Designing an antibody against twinfilin-1

A methionine on a helix of the Saccharomyces cerevisiae twinfilin-1 ADF-H domain sits amid hydrophobic side chains from our binder, an antibody Fv.

Target: PLSLTFRVNSEKPINEILDSEGKNLIIFQIDPSNETIQIVQSDTCPSVDELYIDLPGPSYTIFRQGDSSFFIYSCPSGSKVKDRMIYASNKNGFINYLKNDQKIAFSKVVEIGDFVELDKSLLMATNK

Starting design: VH: EVQLVQSGAEVKKPGESLKISCKGSGYDFKQALYGWVRQMPGKGLEWMGIILPGLSFARYSPSFQGQVTISADKSITTAYLQWSSLKASDTAMYYCARIDEDTGSIYWGQGTLVTVSS VL: DIVMTQTPLSSPVTLGQPASISCRSSQSLLNSRGNSDLSWLQQRPGQPPRLLIYDATNRASGVPDRFSGSGAGTDFTLKISRVEAEDVGVYYCMQPFTTSHTFGGGTKVEIK

Backbone model:
């Protein structure tokens, strides 16, 4: 099934990091040994032009700009095959967890290989 | 010690279903990648697909997508390859492989010969 | 899919002489860890495949040191410094770089 099989392990609720601490960028990685999805970075990124994710393996990212939230699934070229499969299998379940449990709905879900492939125009806030 | 033991040889007719098995031993069945490889008589090796048994999540090489099903049962540490309707062209030796990316190791089963003929 | 091209198709060799097998991939196999995801396998007659080399250059456990791998990126070589009778068989390169692994066409090593 498409269920979330890995537990989200965060000291604070993800929506509190975004809403209460003024962060607009949260990057997650999976720890297969503990079967957890973990925050590896949270920051305030002033603009989409400054957005950059430089990790050696796959990741999930929340990026918020204005009233719009974006989910970025990055799977860099050369990542371990095991990691590619782990992230691919968990992606939809994690998005559902964020929507249903954390009340974070995404304007777009963007899938990329290496970060240089990101079309940043896809991250523009909707004016309507 | 990792050992992969495959089910025995099969003689089948076109149109029949078949499920062959690869039982693993040793640690971390859930954490390893398992794959299936076809070798048609007198031919080279062809990668069919891989599975991550801990998540029951499989990926297939393009020529095998939709042609076979790869699955696993964690409770008995076994990976499977199955056909819903065999063809004579499915006659081949089938190997399972366990791939440990962290150590670079690949472990191979002894093979299962499948013969499909009228 | 990544195409793996092996040469030669057949390598008849006098006992004690070297053999060299080439493999070219259609894309770079350089992974994010700085290694090339290229494996060499041996298949003796009537037997399952056996891993010889992983990450292009590393000998697997129990593999004699007469086997060596070299190369990076797209061009790779397997060398047998002194061929012995037990080395007869078919050798394959394989890329585990993508979820759709692929093999080279194979090189038959035989004693002439």
């Amino acid at each position: 099934p498409l269920s979330l099989t890995f537990r989200v392990n965060s000291e604070k609720p993800i929506n509190e990091i975004l809403d209460s601490e003024g962060k607009n960028l949260i990057i997650f990685q999976i720890d297969p040994s503990n079967e957890t999805i973990q925050i590896v970075q949270s920051d305030t990124c002033p603009s989409v032009d400054e957005l950059y994710i430089d990790l050696p393996g796959p990741s999930y990212t929340i990026f918020r700009q204005g009233d719009s939230s974006f989910f970025i699934y990055s799977c860099p070229s050369g990542s371990k095959v095991k990691d590619r499969m782990i992230y691919a299998s968990n992606k939809n379940g994690f998005i559902n967890y964020l929507k249903n449990d954390q009340k974070i709905a995404f304007s777009k879900v963007v899938e990329i290989g290496d970060f240089v492939e990101l079309d940043k125009s896809l991250l523009m806030a909707t004016n309507k | 010690e990792v050992q992969l033991v495959q089910s025995g040889a099969e003689v089948k007719k076109p149109g029949e279903s078949l499920k062959i098995s690869c039982k693993g031993s040793g640690y971390d069945f859930k954490q390893a990648l398992y794959g299936w490889v076809r070798q048609m008589p007198g031919k080279g090796l062809e990668w069919m697909g891989i599975i991550l048994p801990g998540l029951s999540f499989a990926r297939y090489s393009p020529s095998f997508q939709g042609q076979v099903t790869i699955s696993a049962d964690k409770s008995i540490t076994t990976a499977y390859l199955q056909w819903s309707s065999l063809k004579a062209s499915d006659t081949a030796m089938y190997y399972c492989a366990r791939i440990d990316e962290d150590t670079g190791s690949i472990y191979w089963g002894q093979g299962t010969l499948v013969t499909v003929s009228s | 899919d990544i195409v793996m091209t092996q040469t030669p198709l057949s390598s008849p060799v006098t006992l004690g002489q070297p053999a060299s097998i080439s493999c070219r991939s259609s894309q770079s196999l350089l992974n994010s860890r700085g290694n090339s995801d290229l494996s060499w396998l041996q298949q003796r007659p009537g037997q399952p495949p056996r891993l010889l080399i992983y990450d292009a250059t590393n000998r697997a456990s129990g593999v004699p040191d007469r086997f060596s791998g070299s190369g990076a990126g797209t061009d790779f070589t397997l060398k047998i410094s002194r061929v012995e009778a037990e080395d007869v068989g078919v050798y394959y390169c394989m890329q585990p770089f993508t979820t759709s692994h692929t093999f080279g066409g194979g090189t038959k090593v035989e004693i002439k």

All structures and outcomes here are computed, so experiments might tell a different story. H: and L: mark the antibody's heavy and light chains, each numbered sequentially, and target residues have no prefix.

Mutant 1 makes the replacements L:S32L in CDR-L1 and L:F97Y in CDR-L3. The serine hydrogen-bonds to loop residue G78, and the phenylalanine rests against it. Together, the replacements slightly raise predicted affinity, making this the current lead. L:L32 keeps the backbone-to-backbone bond and lies against G78 and S79, while L:Y97 adds a hydrogen bond to the G78 backbone. Either could explain the gain.

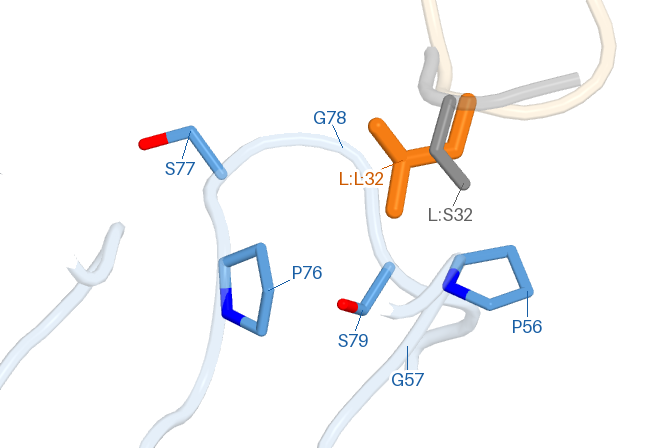
L:S32L near P76, G78 and S79, with the old side chain gray, the new one orange and target residues blue. Only one of the repeated predictions is pictured each time, with dashes for its possible hydrogen bonds; the text goes by what most predictions agree on, which may be fewer bonds.

Mutant 2 combines H:L55Y in CDR-H2 with L:P96L in CDR-L3. The original leucine touches F6 and I86, while the proline only grazes V81. This variant is predicted to perform on par with the current lead, which stays. The tyrosine bonds to the P32 backbone, but H:L33 and H:L52 lose touch with the helix methionine, M85, perhaps cancelling the benefit.

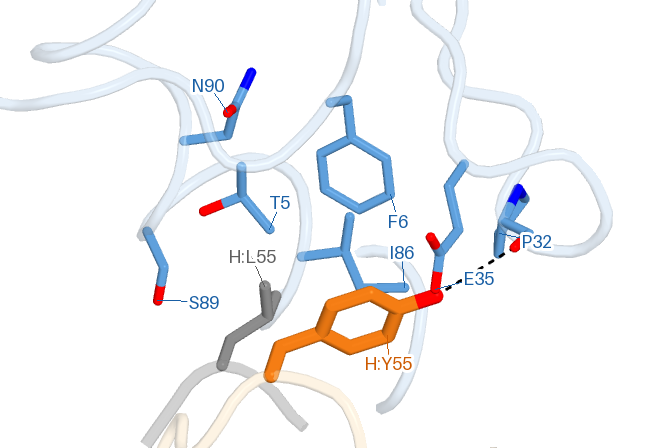
H:L55Y among T5, F6, P32 and I86.

Mutant 3 makes H:L55I and H:F57D in CDR-H2, where the leucine meets F6 and I86 and the phenylalanine covers M85, A88 and S89. The pair seems to help predicted binding and is carried forward. H:I55 contacts T5, M85, I86 and S89, while H:D57 retains only M85. Elsewhere, H:R59 reaches M85 and H:D102 forms a salt bridge with K82. The loop may simply fit the helix better this way.

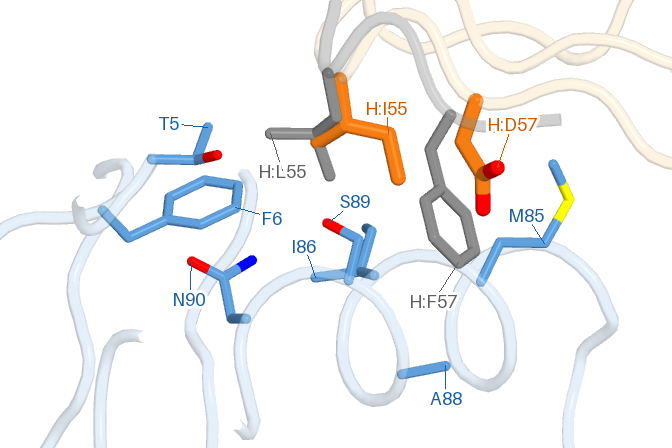
H:L55I and H:F57D beside M85, I86 and S89.

Mutant 4 brings H:K30I and H:Q31Y to CDR-H1. The lysine forms a salt bridge with E35, and the glutamine's backbone bonds to K82. These replacements lower computed affinity slightly and are dropped. The tyrosine hydrogen-bonds to E35 and the P32 backbone, but that probably falls short of repaying the lost charge pair.

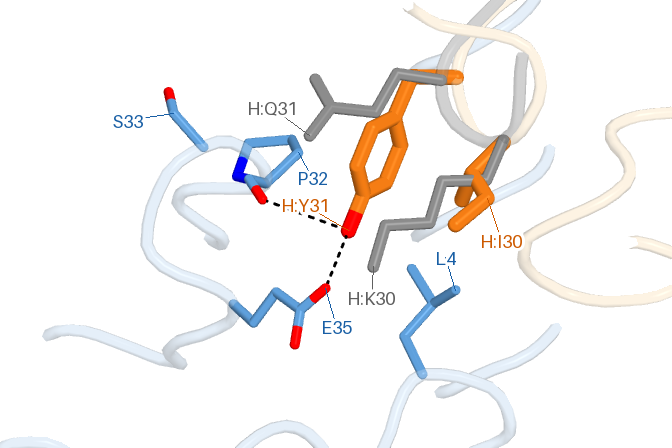
H:K30I and H:Q31Y near L4, P32 and E35.

Mutant 5 pairs H:Q31Y, at the K82 contact, with H:I55V, trimming the isoleucine that touches T5 and the helix. Its modelled binding matches the current lead's, so neither is kept. The tyrosine settles against F6, P32, E35 and I86, while the valine gains F6 but misses T5 and M85. It looks like an even trade.

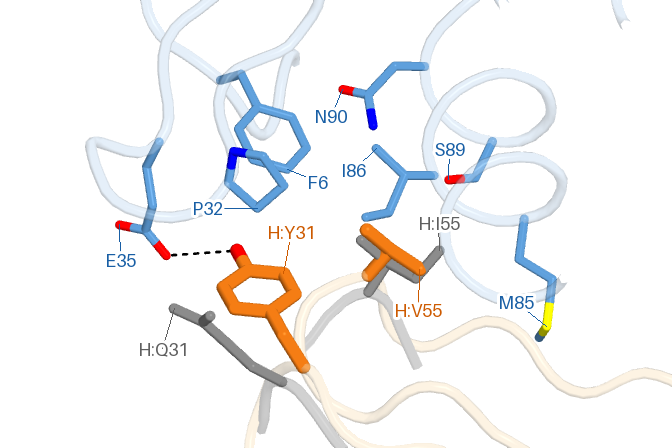
H:Q31Y and H:I55V with F6, E35, M85 and I86.

Mutant 6 carries H:R59Y in CDR-H2 and L:Y97G. The arginine leans on M85, and the light-chain tyrosine holds G78. The combination seems to hurt predicted binding badly and is discarded. H:Y59 still meets M85, but glycine gives up the G78 contacts, and bonds to K82 disappear elsewhere. Losing the ring is a plausible cause, though neither replacement is tested alone.

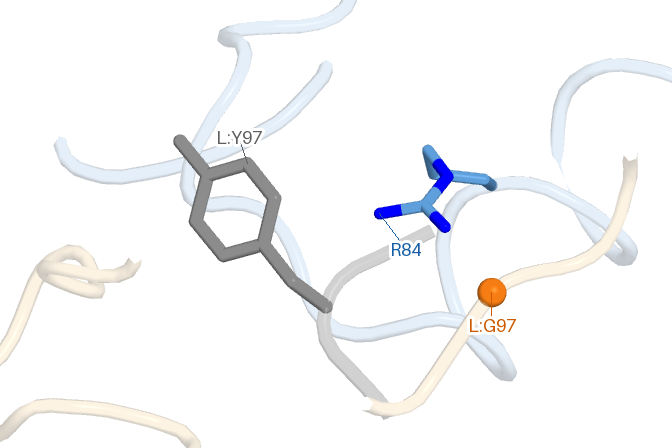
L:Y97G near R84, with the old binder laid onto the new pose.

Mutant 7 tries H:K30R with H:Q31Y, changing the residues that bond to E35 and K82, respectively. Expected affinity is essentially unchanged, and the current lead stands. Arginine preserves the E35 salt bridge, and tyrosine again bonds to E35. Set beside mutant 4, this suggests that a positive charge is useful at H:30.

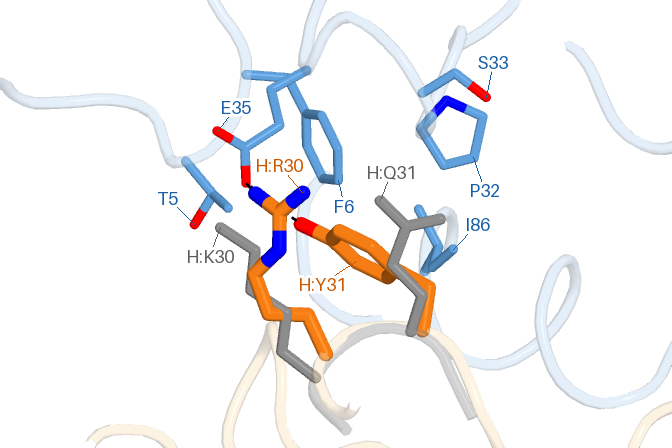
H:K30R and H:Q31Y around F6, P32 and E35.

Mutant 8 joins L:R33E in CDR-L1 with L:P96L. The arginine lies against the similarly charged K80, and the proline skims V81. The variant performs about as well as the current lead in the predictions and is set aside. The like-charge pairing goes, but glutamate hardly reaches K80 and some M85 packing is lost, possibly offsetting that relief.

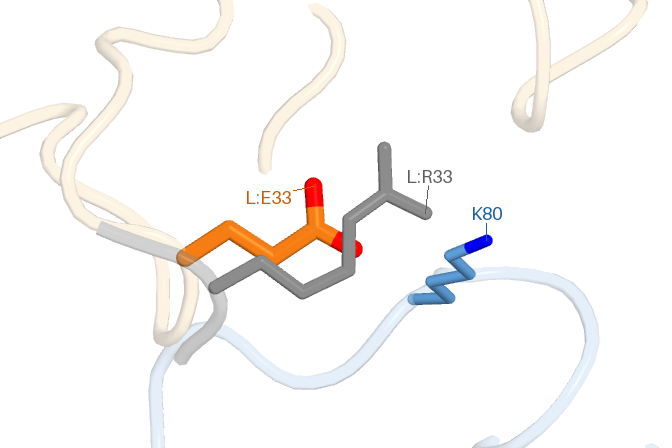
L:R33E beside K80.

Mutant 9 introduces H:L33R in CDR-H1 and H:E101W in CDR-H3. The leucine nestles against V81, K82 and M85, while the glutamate hydrogen-bonds to the backbone of V81 and K82. Predicted binding suffers severely, and the pair is rejected. The complex cannot be placed reliably, so the new contacts are unknown. Burying a charge and swapping a hydrogen-bond acceptor for a bulky ring could both contribute.

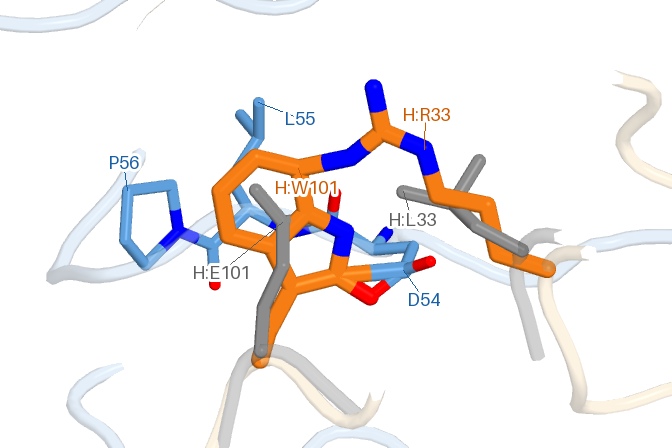
H:L33R and H:E101W with target residues D54, L55 and P56, the old binder laid onto the new pose.

Mutant 10 makes H:L33W at that same helix contact, plus H:G54T in CDR-H2, where glycine just brushes T5. This sharply lowers modelled affinity, and neither is kept. Tryptophan scarcely touches K82 and loses V81 and M85, while the H:K30 salt bridge breaks. The ring may be too large, although the threonine could share the blame.

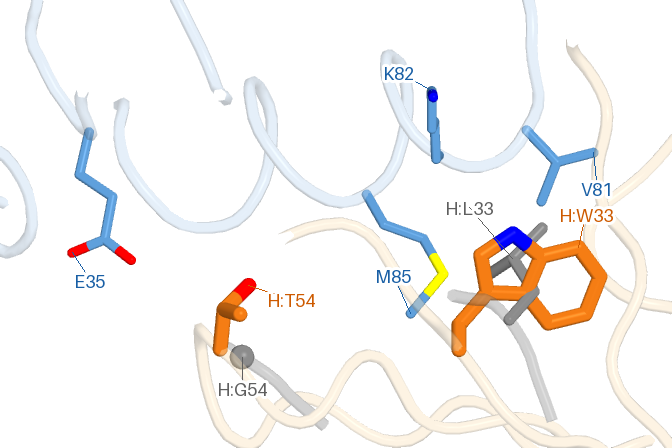
H:L33W and H:G54T with E35, V81, K82 and M85.

Mutant 11 combines H:Q31Y, where glutamine bonds to K82, with L:S36N, a CDR-L1 position without steady target contact. Computed binding is level with the current lead, which remains. The asparagine finds no lasting partner either. The tyrosine covers F6, P32, E35 and I86, apparently only making up for the K82 bond it loses.

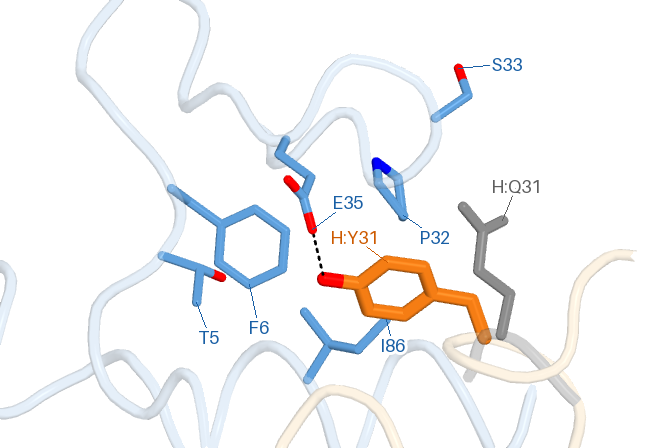
H:Q31Y near F6, P32, E35 and I86.

Mutant 12 puts H:Q31Y together with L:R33E, altering contacts with K82 and K80, respectively. The pair seems not to matter for predicted binding and is left behind. Tyrosine bonds to E35, and this time glutamate forms a salt bridge with K80. However, H:D102 loses its own, so the lysine may merely be changing partners.

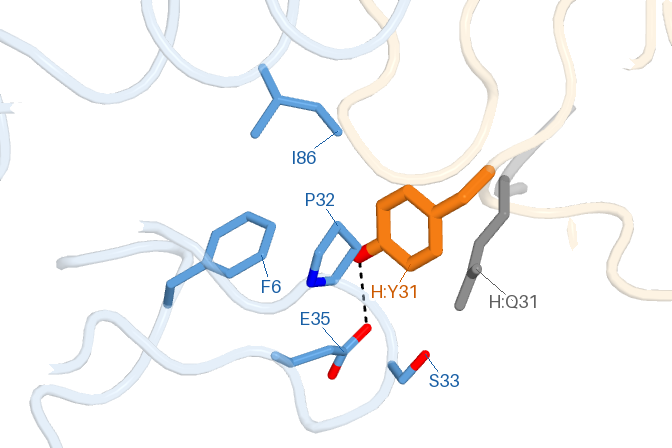
H:Q31Y alongside F6, P32 and E35.

Mutant 13 makes H:I50L and H:G54L in CDR-H2. The isoleucine touches M85, while the glycine has almost no contact. These replacements raise predicted affinity, and this becomes the current lead. H:L50 keeps M85, H:L54 reaches F6 and E35, and H:Q31 gains hydrogen bonds to K82 and the P32 backbone. The added packing probably outweighs the loss of the salt bridge between H:D102 and K82.

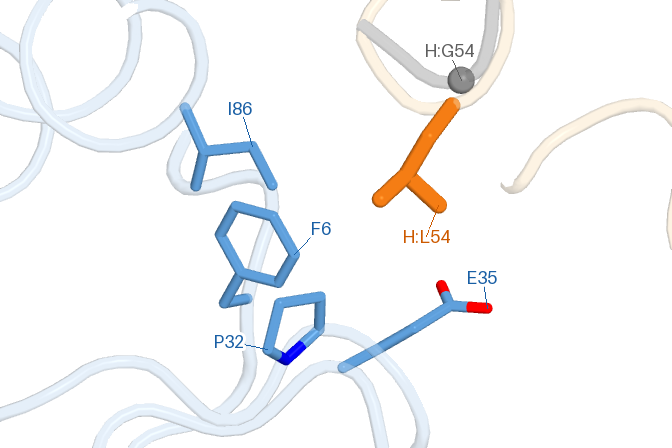
H:G54L with F6, P32, E35 and I86.

Mutant 14 tests H:Q31F with the reversal H:L50I. The glutamine bonds to P32 and K82, and the leucine meets M85. The variant is expected to perform on par with the current lead and is not adopted. Phenylalanine touches S33 and keeps only the backbone bond to K82, while isoleucine still meets M85. This hints that H:G54L matters more than H:I50L, without isolating it.

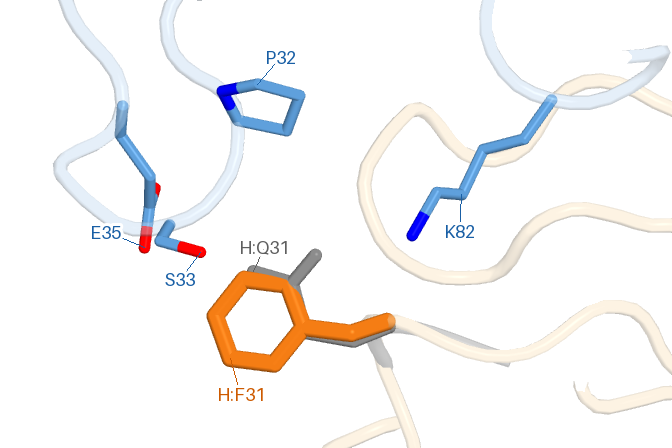
H:Q31F near P32, S33, E35 and K82.

The best design overall is mutant 13, which carries L:S32L, L:F97Y, H:I50L, H:G54L, H:L55I and H:F57D. It is predicted to bind far better than the start, with a confidently modelled interface.

Final design: VH: EVQLVQSGAEVKKPGESLKISCKGSGYDFKQALYGWVRQMPGKGLEWMGLILPLISDARYSPSFQGQVTISADKSITTAYLQWSSLKASDTAMYYCARIDEDTGSIYWGQGTLVTVSS VL: DIVMTQTPLSSPVTLGQPASISCRSSQSLLNLRGNSDLSWLQQRPGQPPRLLIYDATNRASGVPDRFSGSGAGTDFTLKISRVEAEDVGVYYCMQPYTTSHTFGGGTKVEIK

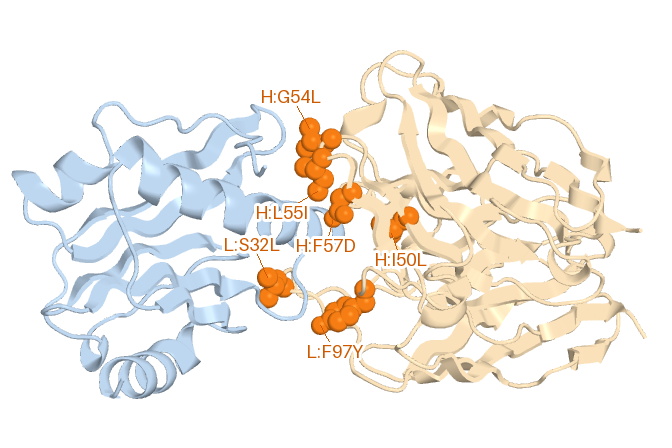
The final complex, with the target pale blue, the binder pale orange and side chains that differ from the start as orange spheres.

So what does this target want? Along the helix bearing V81, M85 and I86, the predictions favor medium-sized aliphatic side chains at H:33, H:50, H:52 and H:55, with a leucine at H:54 extending toward F6. At the G78 loop, they favor leucine at L:32 together with tyrosine at L:97, combining packing with hydrogen bonds to the target backbone.

Around that core, the favored design has a positive residue at H:30 for E35, glutamate at H:101 for the V81 and K82 backbone, and aspartate at H:102 for K80. Variants with an aromatic at H:31 or a reversed charge at L:33 bring no predicted gain. Avoid bulk or charge at H:33, tryptophan at H:101 and glycine at L:97, remembering that each of those large predicted losses comes from a pair of replacements.